Side-chain changes in a minibinder for a Nitrospirota phosphatase domain protein

Our target is a tyrosine specific protein phosphatases domain-containing protein from a Nitrospirota bacterium, possibly a single domain of it: MHPINEFLAVGNAQDAAKPAQFITVVLNVAAENEVAPPAGRAYTWIPFKEFAEADPVQLDEAVEWLEQREKGNRLIVCCRAGMGRSVSVAIAYLCLVKAMLYEEAVKLVSARRPGATPLPNLEATICFVKTLRDKRNGKT

We start from this helical minibinder of 75 residues: GPEELLRDLGEAFELALADDEDARDFLDWVRVMLEQNEEPAEFFREHGFDPDSDDVKAIRAALREIREELEERLQ

Co-folded model of the target and the binder:
Amino acid sequence: MHPINEFLAVGNAQDAAKPAQFITVVLNVAAENEVAPPAGRAYTWIPFKEFAEADPVQLDEAVEWLEQREKGNRLIVCCRAGMGRSVSVAIAYLCLVKAMLYEEAVKLVSARRPGATPLPNLEATICFVKTLRDKRNGKT
Amino acid sequence: GPEELLRDLGEAFELALADDEDARDFLDWVRVMLEQNEEPAEFFREHGFDPDSDDVKAIRAALREIREELEERLQ
């Protein structure tokens, strides 16, 4: 697994199936790799397609699920290789929850996860998710 | 609060000692936490902690101690 900040790491399919014992929250975003929920952890599966643009509704759901569980937890977001879908969720989390500029979030994630390859059109998808979140919070 | 964070770090450290793979993963995470604490602790401000407080100093000291202990164990 690869830690991104003090709350969140990115991981592969093995990290979703058998997370490190100190991990308390697991988000699996690999559509092809649903696993049995690891015992004693918060777990959800939000299936992203590999190599495709993220669905903005699913990306919003993923980021919100992590945000609601950040406090008091060590979180991991997992896909097949830990390079595409998981890093894209991590970049979105940094932009939407931590208010990082997109370019800075990509730079940070790429430094912490060598070989990070964000999904196509991710910046535009994150901008759209921001409008969904703003509407949900009464910001118009 | 700060006492809860220190307790959570200690519990995570004890769990990480279960095997060397978990210990190595937790060491990587402690290093990330320490890197974020070398800048004027923006993380701590976001959570309402005064970065110059004794509580933040205690958290930093705990992270350094864990890192040193894990580094020594994993050599």

The site on the target combines strand residues, including P3, N5 and R74, with loops carrying M1, E6, F7 and A20 through I23. Helices supply K98 and R112. The binder lays its second helix across this surface, flanked by its first and third.

All the structures and binding effects we discuss come from calculation, not from experiment. Every mutation is in the binder, and each candidate is compared with the template, the best design up to that point.

Candidate 1. We begin with D8N in the first helix, where the aspartate only grazes the target's G72 and R74. The mutation is predicted to be neutral. The asparagine brushes G72 alone, and the binder's Q36 loses a hydrogen bond to the side chain of target E6. The charge at this peripheral position seems to matter little, so the template stays.

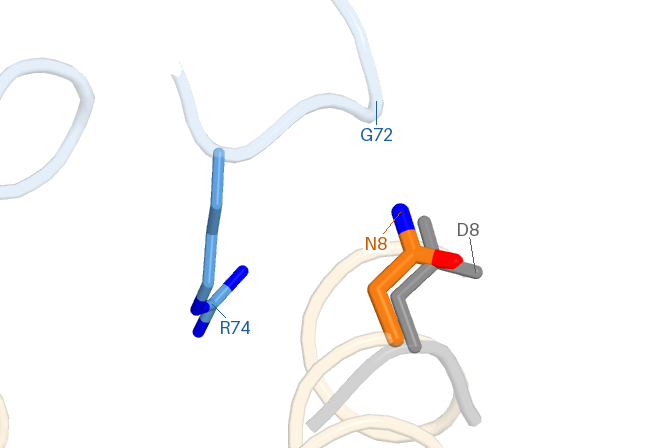
D8N beside target G72 and R74, with the old side chain in gray, the new one in orange and target residues in blue, as in all the close-ups. Throughout, dashed lines are the polar contacts of just the one model drawn; a bond that most other predictions lack is treated as absent in the text.

Candidate 2. Next is W29M, in the middle of the second helix. The tryptophan lies against the target's M1, P3, E6 through A9, F22, I23 and R74, and hydrogen-bonds to the backbone of N5 and E6. Predicted affinity falls sharply. Methionine reaches only P3, F22 and R74, and the same Q36 bond disappears. A thin, flexible chain probably cannot fill the space of an indole ring, and it has no side-chain NH to offer the backbone.

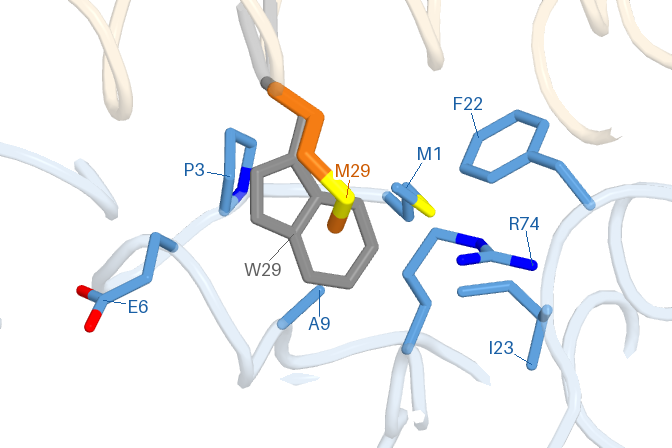
W29M among target M1, P3, E6, A9, F22, I23 and R74.

Candidate 3. E39D shortens an acidic residue in the loop between the second and third helices, where it has no lasting contact with the target. The calculation favors this change. The aspartate makes no steady contact either. Elsewhere, the binder's E46 settles against target K98, while Q36 gives up its bond to the E6 side chain. The loop may influence how the third helix sits, but the contacts do not really explain the gain. This becomes the template.

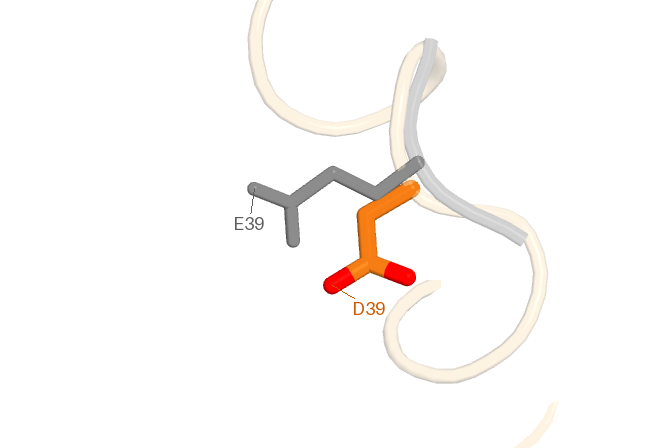
E39D, with no target residue near enough to be drawn.

Candidate 4. Now we pair D8N with E46N. D8 skims the target's G72 and R74, while E46, in the third helix, forms a salt bridge with K98 but also lies near the like-charged E70. Predicted affinity is essentially unchanged. N8 hydrogen-bonds to R74 and the G72 backbone, and N46 rests against F7. New contacts and relief from repulsion may offset the lost salt bridge. Neither mutation is kept.

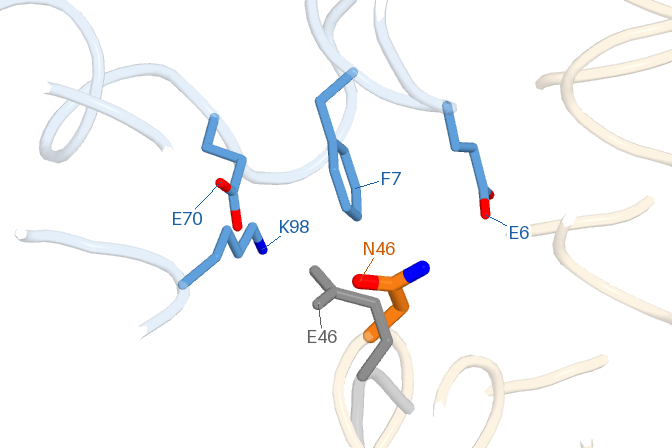
E46N with target E6, F7, E70 and K98.

Candidate 5. L9T and L15A replace leucines in the first helix. L9 has no steady partner on the target, whereas L15 leans on Q21 and F22. Together they are predicted to be deleterious. T9 gains a hydrogen bond to R74, and A15 still touches Q21 and F22. In the third helix, the binder's H47 meets target F7 and E46 loosens against K98. Smaller side chains may bury less surface or support the binder's fold less well, but we cannot assign the loss to either one.

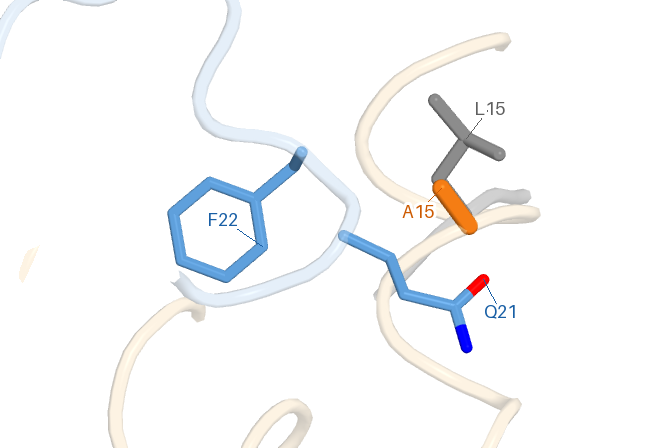
L15A next to target Q21 and F22.

Candidate 6. D28A removes a carboxylate from the second helix, where it sits against the target's P3. Predicted affinity holds steady. Alanine keeps the contact, which suggests that the proline needs only a small surface to rest on and gains little from a charge. The template is unchanged.

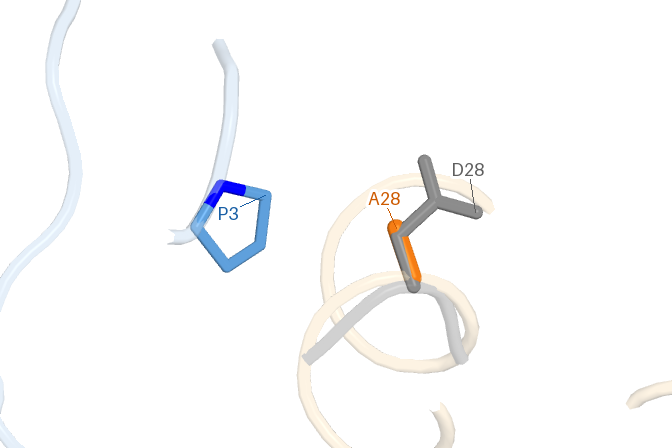
D28A against target P3.

Candidate 7. Here we combine D22M and D25E, early in the second helix. D22 touches the target's A20 and hydrogen-bonds to the backbone of Q21, and D25 contacts M1 and F22. The pair is strongly disfavored by the calculation. No reliable binding arrangement emerges, so we have no new contacts to inspect. Methionine cannot reproduce the aspartate's hydrogen bond, and glutamate adds length, so either could contribute.

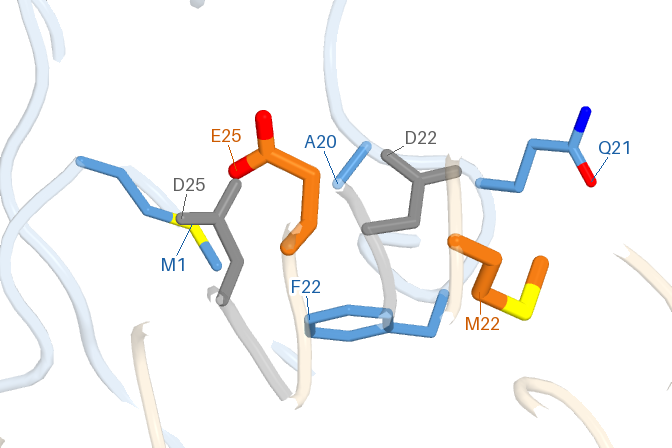
D22M and D25E with target M1, A20, Q21 and F22.

Candidate 8. With D22Y we change only the aspartate that meets the target's A20 and the Q21 backbone. Predicted affinity drops steeply. Again the binder cannot be placed with confidence. So changing position 22 is enough to do the damage, and the likely reading for both tyrosine and methionine is that this spot suits a short hydrogen-bond acceptor. The effect of D25E remains unknown.

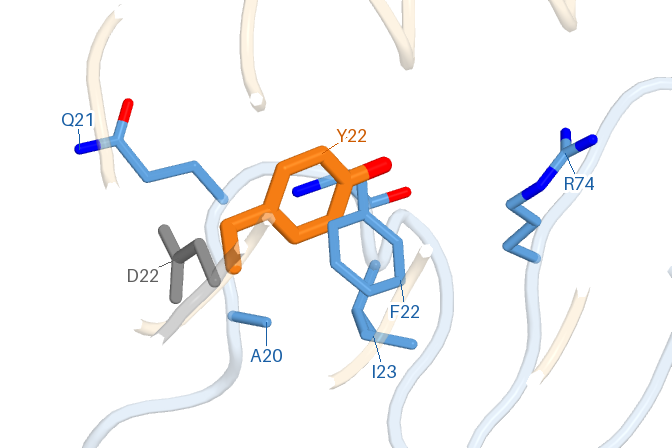
D22Y, laid onto the template's pose, near target A20, Q21, F22, I23 and R74.

Candidate 9. Let us take F26Y with E46M. F26, in the second helix, lies against the target's F22, and E46 pairs with K98 near E70. Predicted affinity falls. Y26 keeps the F22 contact, M46 touches N5 and F7 instead of K98, and the binder's Q36 loses its hydrogen bond to the E6 backbone. The missing salt bridge is unlikely to be the whole story, since candidate 4 also lacked it. The disturbance at Q36 may matter, though this pair cannot separate the causes.

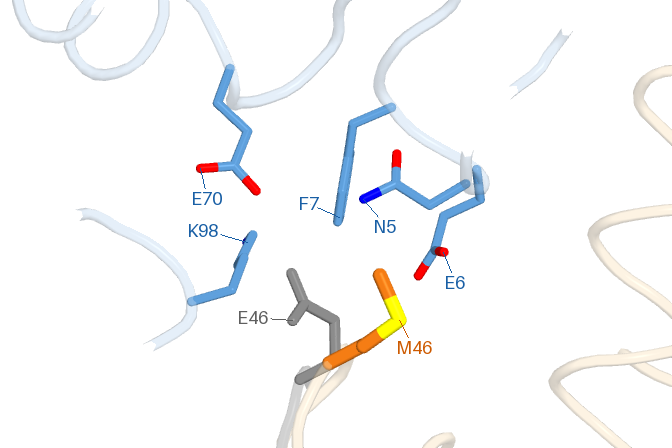
E46M with target N5, E6, F7, E70 and K98.

Candidate 10. We return to D8N, now alone on the template carrying D39, where D8 still lies at the fringe of target G72 and R74. The calculation shows no preference. The asparagine touches both only lightly, without the hydrogen bonds of candidate 4, so those seem not to be a dependable feature. We keep the aspartate.

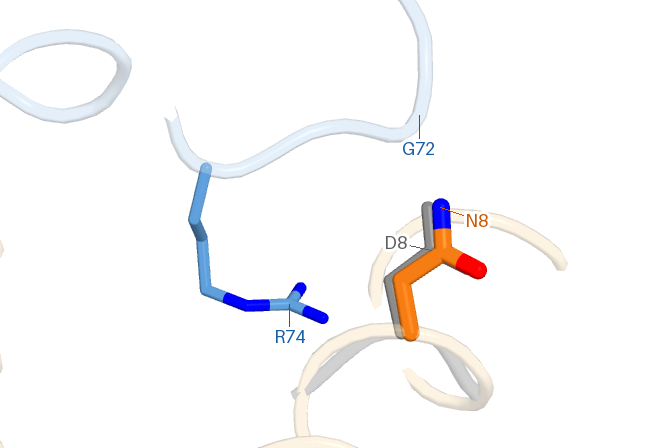
D8N near target G72 and R74.

Candidate 11. L5K puts a positive charge early in the first helix, where leucine makes only glancing contact with the target's E6. The predicted effect is neutral. Lysine does form a salt bridge with E6, but the attraction may merely repay the cost of ordering a flexible chain and displacing water. The leucine stays.

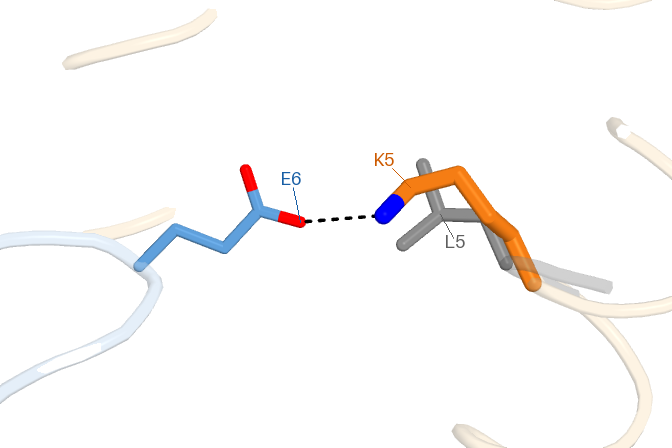
L5K beside target E6.

Candidate 12. Now F26Y comes by itself, adding a hydroxyl to the ring that meets the target's F22. There is no appreciable change in predicted affinity. Tyrosine preserves the aromatic contact, so either ring appears to serve, and we retain phenylalanine. This points to E46M, alone or in combination, as the source of the loss in candidate 9.

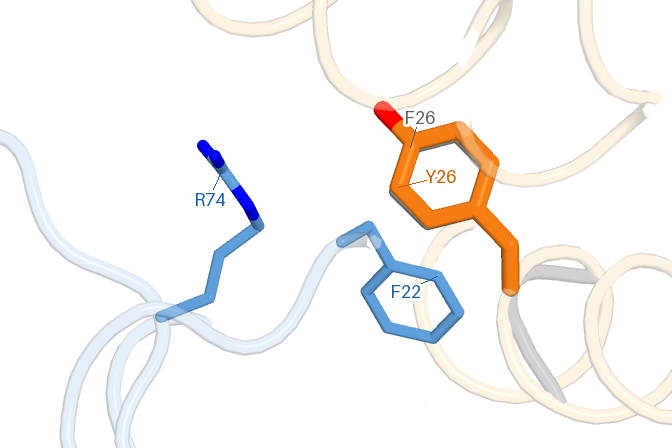
F26Y with target F22 and R74.

Candidate 13. E42R reverses a charge in the third helix, at a glutamate that has no persistent contact with the target. Predicted affinity rises. The arginine forms a salt bridge with target E6, and the binder's H47 comes against F7. Replacing an acid with a partner for E6 plausibly helps draw this helix to the target loop. Recall that a bridge to E6 from position 5 brought no predicted gain, so location seems to count. R42 enters the template.

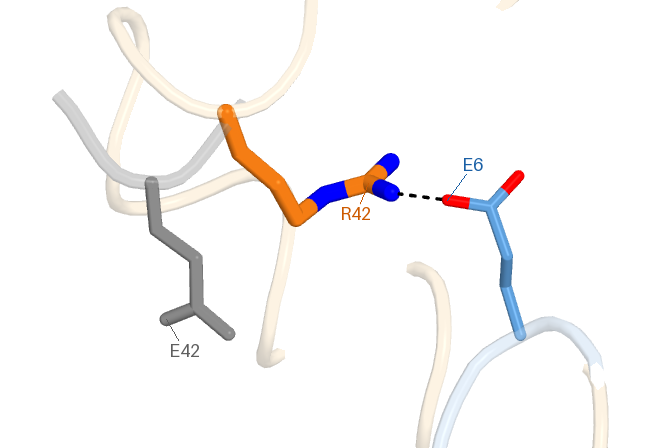
E42R and target E6.

Candidate 14. This one combines D28A with R42Y. D28 rests on the target's P3, and R42 holds the salt bridge to E6. The combination is predicted to be beneficial. A28 keeps the P3 contact and Y42 hydrogen-bonds to E6, while the binder's H47 no longer presses against that glutamate. Position 42 therefore seems to need a hydrogen-bond donor more than a positive charge. Since D28A was neutral earlier, tyrosine is the likelier contributor, but it is not tested alone. We carry both forward.

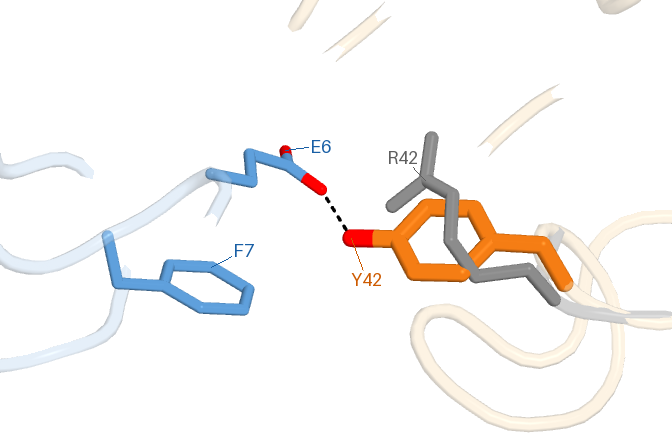
R42Y with target E6 and F7.

Candidate 15. W29I and M33H alter neighboring turns of the second helix. W29 nestles among the target's M1, P3, E6 through A9, F22, I23 and R74, bonded to the E6 backbone, and M33 lies against E6. The calculation disfavors this pair heavily. The binder shifts, leaving I29 against target A81 and M83 and H33 without a steady partner. Binder A12, E46 and H47 lose their hold on R74, K98 and F7, respectively. Given candidate 2, losing the indole is a likely cause, although M33H may add to it.

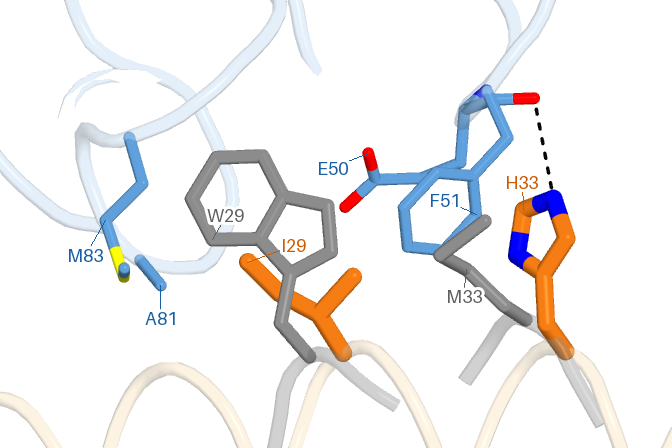
W29I and M33H, with the old binder laid onto the new pose, near target E50, F51, A81 and M83.

Candidate 16. A12S adds a hydroxyl in the first helix, where alanine touches the target's R74. This is predicted to be neutral. Serine hydrogen-bonds to R74, perhaps only replacing bonds that both groups would make with water. The template stays as it is.

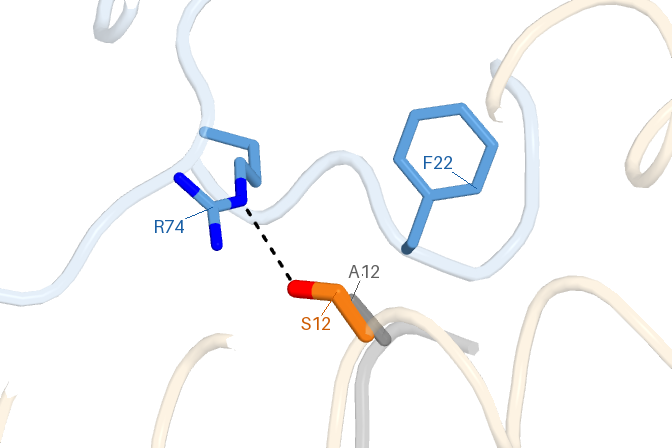
A12S with target F22 and R74.

The best design overall is candidate 14, which carries D28A, E39D and E42Y relative to the start. Its interface is modelled with confidence, and its predicted affinity is far higher than that of the starting design: GPEELLRDLGEAFELALADDEDARDFLAWVRVMLEQNEDPAYFFREHGFDPDSDDVKAIRAALREIREELEERLQ

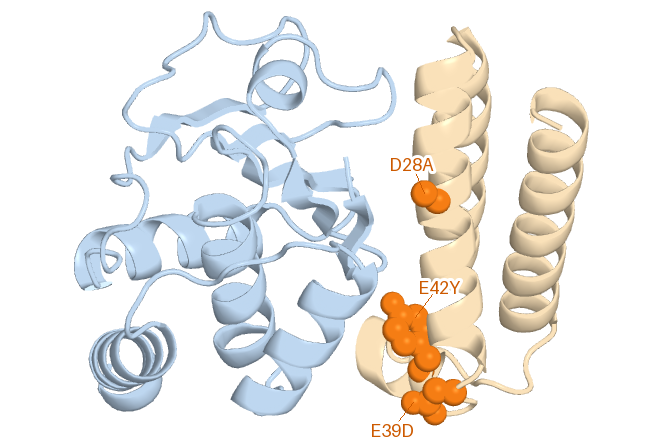
The whole final complex, with the target in pale blue, the binder in pale orange and the side chains that differ from the start as orange spheres.

So what does this target want? Above all, the predictions favor tryptophan at binder position 29, filling the space between the target's P3, F22 and R74 and bonding to the E6 backbone, and a short aspartate at 22 to meet the Q21 backbone. Around target F22 they support an aromatic ring at 26, with leucine at 15 the safer choice. They favor a donor for target E6 at 42, best seen as tyrosine alongside alanine at 28, and aspartate in the loop at 39. The best model also keeps Q36 on the E6 backbone and pairs binder E35 and E46 with target R112 and K98, though the K98 bridge appears replaceable.

The predictions argue against smaller aliphatic residues at 29, bulk at 22, shrinking the leucines at 9 and 15 together, and probably methionine at 46. Extra polar contacts from positions 5, 8 and 12 bring no computed gain.